# Designing an antibody against ribosome-binding factor A

The target is bacterial ribosome-binding factor A: MPSLRLQRVRELLKREIGEVIRREIPVGESGLITVNEVGVSSDLHSATVFIGILGTDQQKKKGFAQLNHHRKRIQGLVGQAVILKYTPTLRFVLDESIAEGNKVLQIIDELEKSGPNNETTPENH

The starting antibody Fv, with VH and VL each numbered sequentially, is: VH: QVQLVQSGAEVKKPGSSVKVSCKASGGDFEVLNLHWVRQAPGQGLEWIGRINAFFDTTNYNQKFKGRATITADKSTSTAYMELSSLRSEDTAVYYCARKEIELGRVENYWGQGTLVTVSS VL: QIQLTQSPSSLSASVGDRVTITCSASSSVSSLYWYQQKPGKAPKAWIYYADSLESGVPSRFSGSGSGTDYTLTISSLQPEDFATYYCQQYSSIPFTFGGGTKVEIK

Co-folded model of the target and the binder:
């Protein structure tokens, strides 16, 4: 069925785009970038990538800016990782429809309030 | 230029249902993330729910669980919100809103609102 | 659900005044938005992600904050700024609004 083929293509792209983004955009200042869903045009020439960014509003802005800055590189890397007749042109849309967990937000907020050397604060060796 | 045009005002009796439509016209025809918000007379804004029309996924405010149903028809670029078991406190202006943040573009458009009056 | 408490609920100010509106969340939130609404009209998106102005919003408006405490500031109030302002959070369902702050002419 056409819908099953498209569903498999969507899942493949979702996984590969997520992998490429994780390699190219480290968590740090950009928050945690997730690929929530991928919509592919019926002709397979374009794909809408629904992105979640877990973090503060500043981290969300930085993460989105990083995606924009690396768009063509991410496009190229996805094209190398995915064997399709055409690699769809990627369009990134921030998807706020999936609610973030309050616990994760509290952890991120507490890390931001701990200041610039938060990576070393819990060290007690 | 994107516009969201809603159906006209309605007067309903308690216990009945109402179905409000929201048609997107101009610009991007996909109704990707469409939200429904209401405002009782002289009151603040209350989020009802939303739909991603491309995937037909919905989320609802638990306050309206079991009473609100949000649907979309992609072929006509129209979303619908149906509220059942109407009560007088459901009297409000009902808005649809499209909220989307794309690389280099923020889209945040509201319909003109639909007054729903529930009275015996 | 996360409650957003806006303060003040209303204020009277003169043209040229500096106005500050606060939005306090019952727990930490993100994706904090501000809307302007004039009587009889739909709300307009005003500020997204706490401090980014929507297209066409005058630079006298600014936003700030993170976590639980957010502000909207108008540096020099103009006649067209008399409206009700709402904050909204998009981090936890339901995506709640603040109760609104009505800015009135003195």
């Amino acid at each position: 069925m056409p819908s099953l083929r498209l569903q498999r293509v969507r899942e493949l792209l979702k996984r590969e785009i997520g992998e490429v983004i994780r390699r190219e955009i480290p968590v740090g200042e950009s928050g945690l970038i997730t690929v929530n869903e991928v919509g592919v045009s019926s002709d397979l020439h374009s794909a809408t990538v629904f992105i979640g960014i877990l973090g503060t509003d500043q981290q969300k802005k930085k993460g989105f800016a990083q995606l924009n800055h690396h768009r063509k590189r991410i496009q190229g890397l996805v094209g190398q990782a995915v064997i399709l007749k055409y690699t769809p042109t990627l369009r990134f849309v921030l998807d706020e429809s999936i609610a973030e967990g309050n616990k994760v937000l509290q952890i991120i907020d507490e890390l931001e309030k701990s200041g610039p050397n938060n990576e070393t604060t819990p060290e007690n060796h | 230029q994107v516009q969201l045009v809603q159906s006209g005002a309605e007067v309903k009796k308690p216990g009945s249902s109402v179905k409000v439509s929201c048609k997107a016209s101009g610009g991007d025809f996909e109704v990707l993330n469409l939200h429904w918000v209401r405002q009782a007379p002289g009151q603040g804004l209350e989020w009802i729910g939303r739909i991603n029309a491309f995937f037909d996924t919905t989320n609802y405010n638990q306050k309206f669980k079991g009473r609100a149903t949000i649907t979309a028809d992609k072929s006509t670029s129209t979303a619908y919100m149906e509220l059942s078991s109407l009560r007088s406190e459901d009297t409000a202006v009902y808005y649809c809103a499209r909220k989307e943040i794309e690389l280099g573009r923020v889209e945040n458009y509201w319909g003109q609102g639909t007054l729903v009056t529930v009275s015996s | 659900q996360i409650q957003l408490t806006q303060s003040p609920s209303s204020l009277s100010a003169s043209v040229g005044d500096r106005v500050t509106i606060t939005c306090s969340a019952s727990s930490s939130v993100s994706s904090l938005y501000w809307y302007q609404q004039k009587p009889g009209k739909a709300p307009k998106a005003w500020i997204y992600y706490a401090d980014s102005l929507e297209s066409g919003v005058p630079s006298r408006f600014s936003g700030s904050g993170s976590g639980t405490d957010y502000t909207l500031t108008i540096s020099s109030l103009q006649p067209e700024d008399f409206a009700t302002y709402y904050c909204q959070q998009y981090s936890s369902i339901p995506f709640t609004f603040g109760g609104g702050t009505k800015v009135e002419i003195k």

All structures and binding effects here are computed predictions, untested by experiment.

## The rim and the aromatic contacts

Does VH L32->G / VL S92->N damage the interface? No, binding likely holds, and the starting design remains the parent sequence. VH position 32 has no stable target contact with either residue, while VL position 92 goes from grazing target A99 to grazing target E100. Elsewhere, VH V31 gains packing against target V93 and VH E100 loses its salt bridge to target R91, changes that may offset each other.

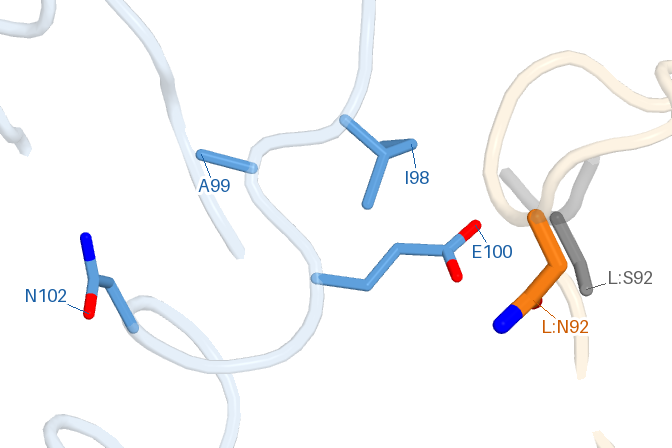
VL S92->N near target I98, A99, E100 and N102, with the old side chain gray, the new one orange and the target blue. In every panel, a dashed line is a polar contact in that particular model; the text counts only contacts that most of the models share.

What is the net effect of VH F55->D / VL S30->E? A large predicted loss in binding, so neither mutation is kept. In the parent sequence, VH F55 covers target strand residues E37, V38, G39 and F50, and VL S30 hydrogen-bonds to target K60 and E100. The mutant cannot be placed reliably on the target. Losing the ring or bringing acids near target glutamates could each be responsible.

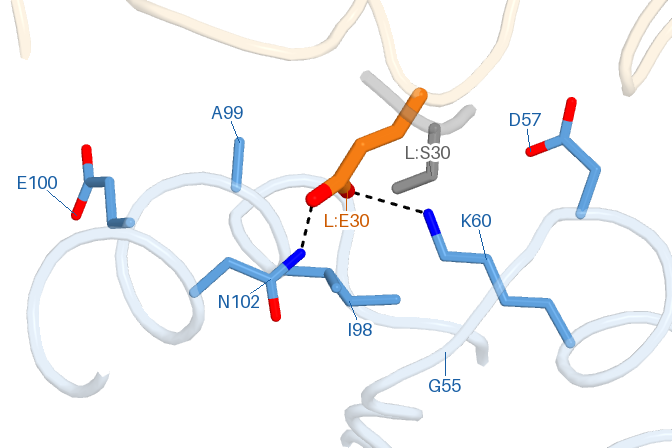
VL S30->E, with target residues including D57, K60 and E100.

After VL S30->Y / VL Y90->H, how well does the antibody bind? Probably far less well, and the parent sequence stays. The mutations replace the serine bonded to target K60 and E100 and the tyrosine resting on target E96. The new binding geometry is uncertain, so crowding by a bulky ring at VL position 30 is only a possible explanation.

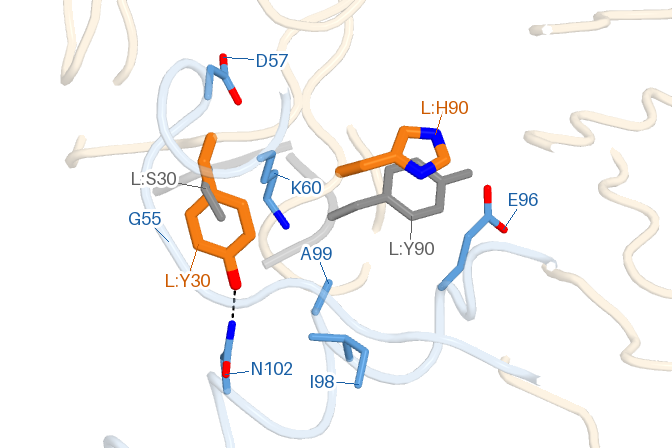
VL S30->Y / VL Y90->H, with target residues including D57, K60 and E96.

## The strand surface and the E96 loop

Does VH F54->M / VH E100->Y harm the interface? No, it likely benefits binding greatly, and this mutant becomes the parent sequence. VH F54 lay against target G39, whereas the flexible methionine reaches target T48 and F50. VH Y100 preserves the packing on target V93 and replaces a salt bridge to target R91 with a hydrogen bond, while VL S31 loses its bond to target E96. A better fit along the strands may explain the gain, though neither mutation can be credited alone.

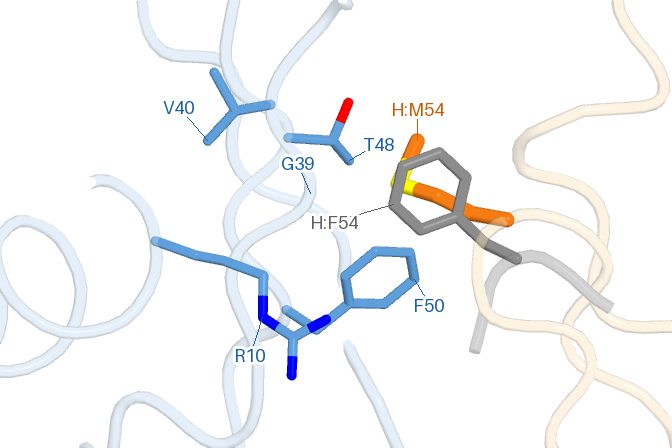
VH F54->M, with target R10, G39, V40, T48 and F50.

What happens to binding overall with VL Y33->F / VL Y90->S? A net gain is predicted, and both mutations carry forward. Without its hydroxyl, VL position 33 loses a hydrogen bond to target E96 and only brushes that residue, as VL position 90 does before and after. Meanwhile, VL S31 recovers its hydrogen bond to target E96. Smaller neighbors may let this loop glutamate settle more comfortably.

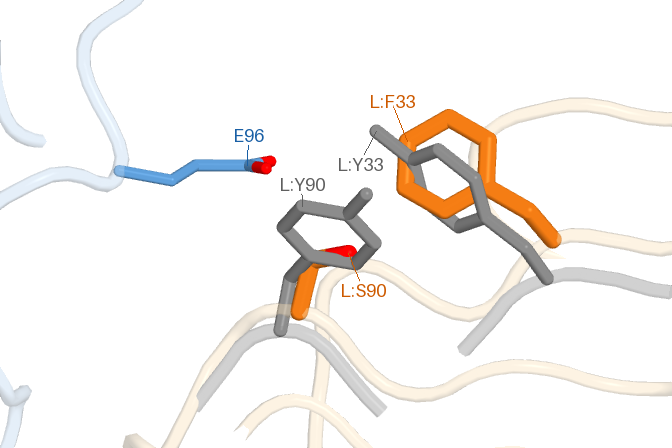
VL Y33->F / VL Y90->S, with target E96.

## Around target R91 and the helical lysines

How well does the antibody bind after VH E102->W? Probably less well than before, so the glutamate stays. Tryptophan lies against target R91 and V93 but cannot reproduce the salt bridge to that arginine. VH E30 loses its bridge to the same residue. Although VH R105 no longer holds its positive charge close to target R91, the lost charge pairing seems to matter more.

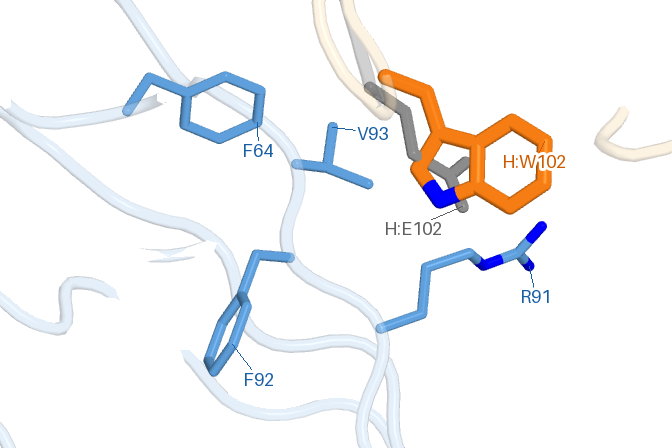
VH E102->W, with target F64, R91, F92 and V93.

Does VH N108->D / VL S31->G damage the interface? Yes, binding likely suffers, and the pair is dropped. VH position 108 makes no lasting contact either way. VL G31 retains a backbone hydrogen bond to target D57 but loses the serine's bonds to target K60 and E96, a plausible cost. The cause is blurred by other shifts, including rearranged contacts at target R91, lost packing at target F50 and new contacts at target D95 and S97.

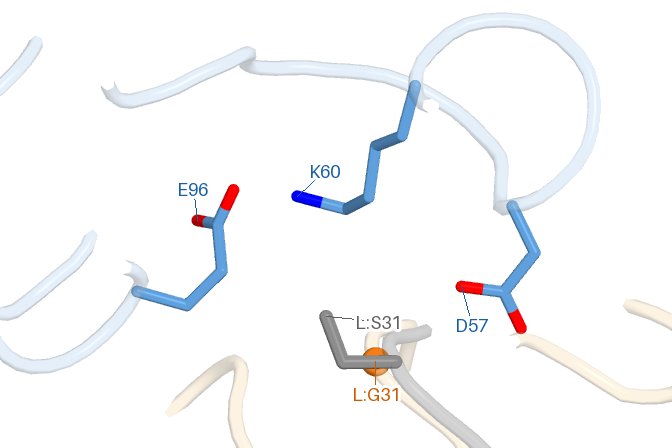
VL S31->G, with target D57, K60 and E96.

What is the net effect of giving the parent sequence VH Y100->F / VL Y49->E? A large loss in modeled binding, so neither is adopted. VH F100 still meets target V93 but cannot hydrogen-bond to target R91. VL E49 stays against target D57 and K61, yet gives up the tyrosine's packing on target K60 and L94 and its hydrogen bond to target E96. VL S31 also lets go of that glutamate, and a new salt bridge to it from VH K99 apparently cannot compensate.

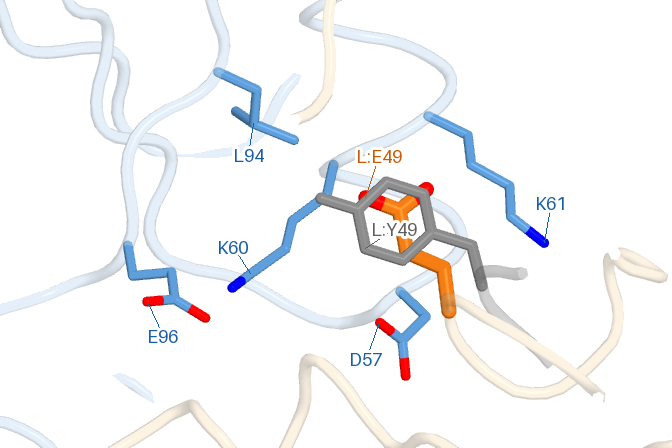
VL Y49->E, with target D57, K60, K61, L94 and E96.

## The VH loops at target N68 and F50

With VH E30->I / VH L103->D, how well does the antibody bind? Probably about as well as before, leaving the parent sequence unchanged. Isoleucine forfeits the VH E30 salt bridge to target R91, while aspartate rests against target N68 as leucine did. Unless the effects cancel, neither that bridge nor a hydrophobic side chain at VH position 103 appears essential.

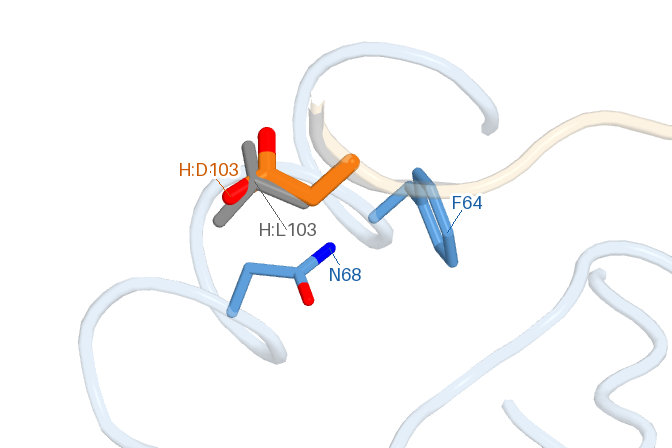
VH L103->D, with target F64 and N68.

Is VH M54->F / VH L103->V harmful to the interface? Yes, binding is expected to weaken, and the mutant is set aside. The restored phenylalanine touches target E37 and G39 as well as F50, and valine maintains the contact with target N68. VH E30 loses its salt bridge to target R91, but the previous mutant tolerated that, so the contacts do not readily explain the decline.

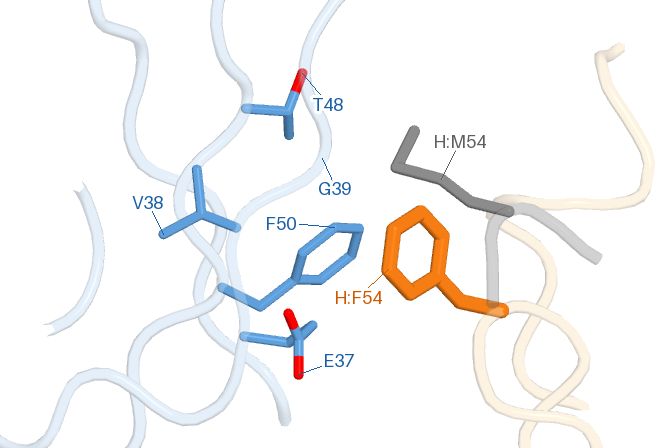
VH M54->F, with target E37, V38, G39, T48 and F50.

On balance, what does VH F55->Y / VH Y100->L do to binding? No net effect is predicted, and the parent sequence stands. VH Y55 holds on to target E37 and F50 while releasing R10, V38 and G39. VH L100 loses the hydrogen bond to target R91 but still covers target V93. Preserving the nonpolar packing on target F50 and V93 may be enough.

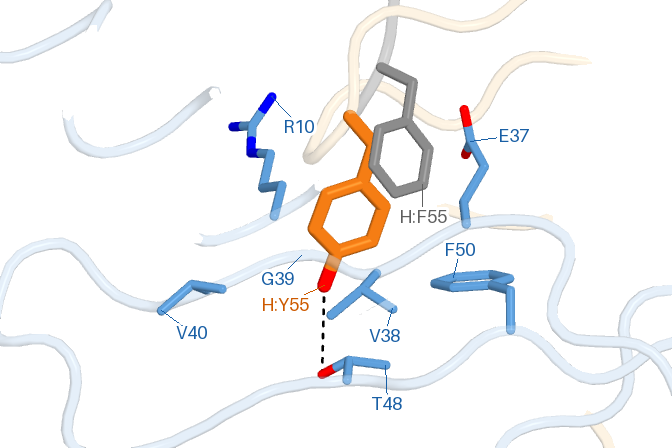
VH F55->Y, with target residues including R10, E37, V38, G39 and F50.

How does binding fare after VH L103->V alone? It is probably about the same, so leucine is retained. The shorter, branched valine still meets target N68 and also touches target F64. Because valine is tolerated in the same parent sequence, the earlier predicted loss with VH M54->F / VH L103->V points toward the phenylalanine, despite its broader contacts.

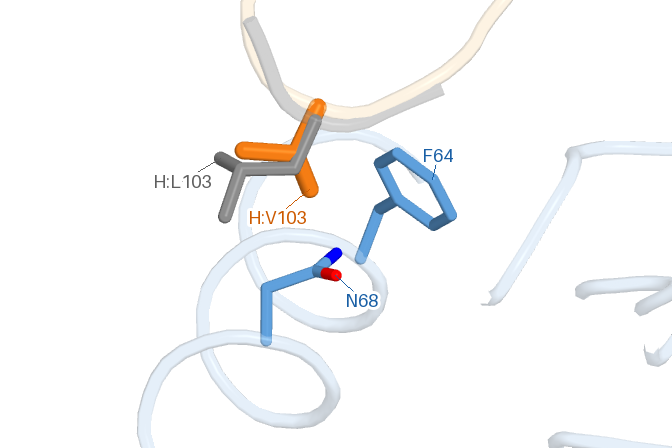
VH L103->V, with target F64 and N68.

Does VH N33->I damage the interface? No, binding likely improves, and this mutant becomes the parent sequence. Asparagine only skimmed target V93 and L94, whereas isoleucine sits against target F50 and D95. VH V31 gains packing on target F50 and V93, and VH R50 forms a salt bridge with target D95. These additions seem to outweigh the loss of VH L32 packing on target F50 and of the VH Y100 hydrogen bond to target R91.

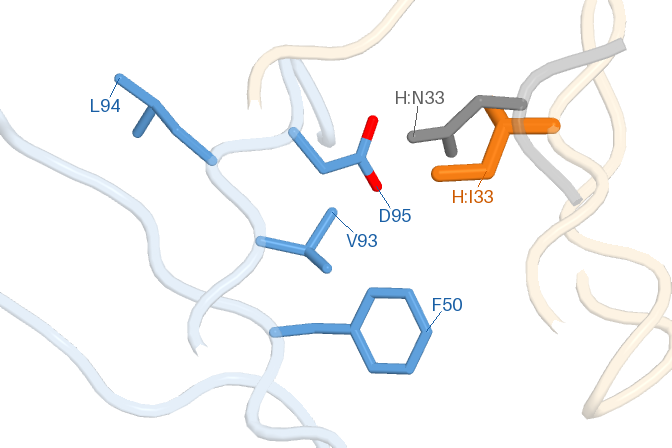
VH N33->I, with target F50, V93, L94 and D95.

What is the net effect of VH L103->S? Essentially none on predicted binding, and the mutation is not carried forward. Small, polar serine contacts target N68 just as leucine does, again suggesting that this spot on the helix accepts varied chemistry.

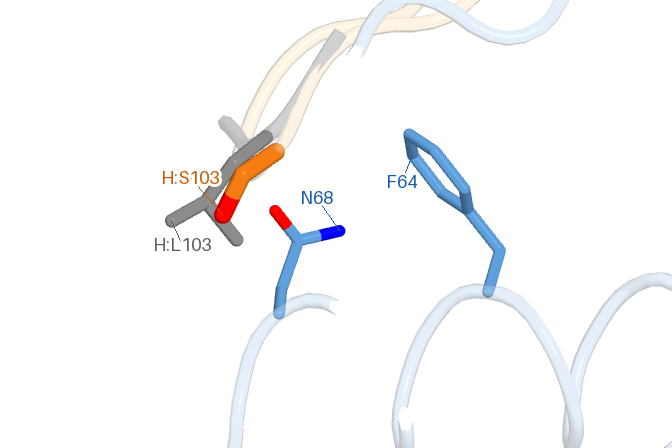
VH L103->S, with target F64 and N68.

## The whole interface

The best design carries VH N33->I / VH F54->M / VH E100->Y / VL Y33->F / VL Y90->S and is predicted to bind far better than the start: VH: QVQLVQSGAEVKKPGSSVKVSCKASGGDFEVLILHWVRQAPGQGLEWIGRINAMFDTTNYNQKFKGRATITADKSTSTAYMELSSLRSEDTAVYYCARKYIELGRVENYWGQGTLVTVSS VL: QIQLTQSPSSLSASVGDRVTITCSASSSVSSLFWYQQKPGKAPKAWIYYADSLESGVPSRFSGSGSGTDYTLTISSLQPEDFATYYCQQSSSIPFTFGGGTKVEIK

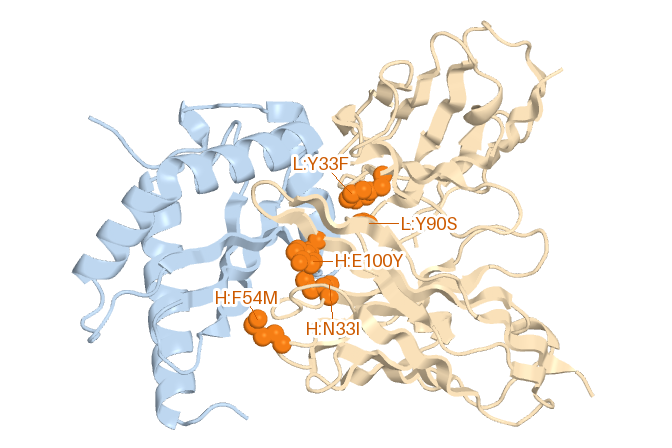
The final complex, with the target pale blue, the antibody pale orange and side chains that differ from the start as orange spheres.

The predictions favor nonpolar coverage of the target's strands around F50 and V93: isoleucine at VH 33, methionine over phenylalanine at VH 54, an aromatic ring at VH 55, and tyrosine or leucine at VH 100. They also favor glutamate at VH 102, paired with target R91. Beside it, VH I101, never varied, packs against target F64 and makes a backbone hydrogen bond with target L94. VH 103 is permissive.

At the target's D57 to K61 helix and E96 loop, the models prefer serines at VL 30 and 31 and tyrosine at VL 49, with VL F33 and VL S90 as a pair. The unchanged VL D51 adds a salt bridge to target K61. The predictions argue against tryptophan at VH 102 and, less certainly because the mutations came in pairs, against acids at VH 55 or VL 49, an acidic or bulky residue at VL 30, glycine at VL 31 and histidine at VL 90.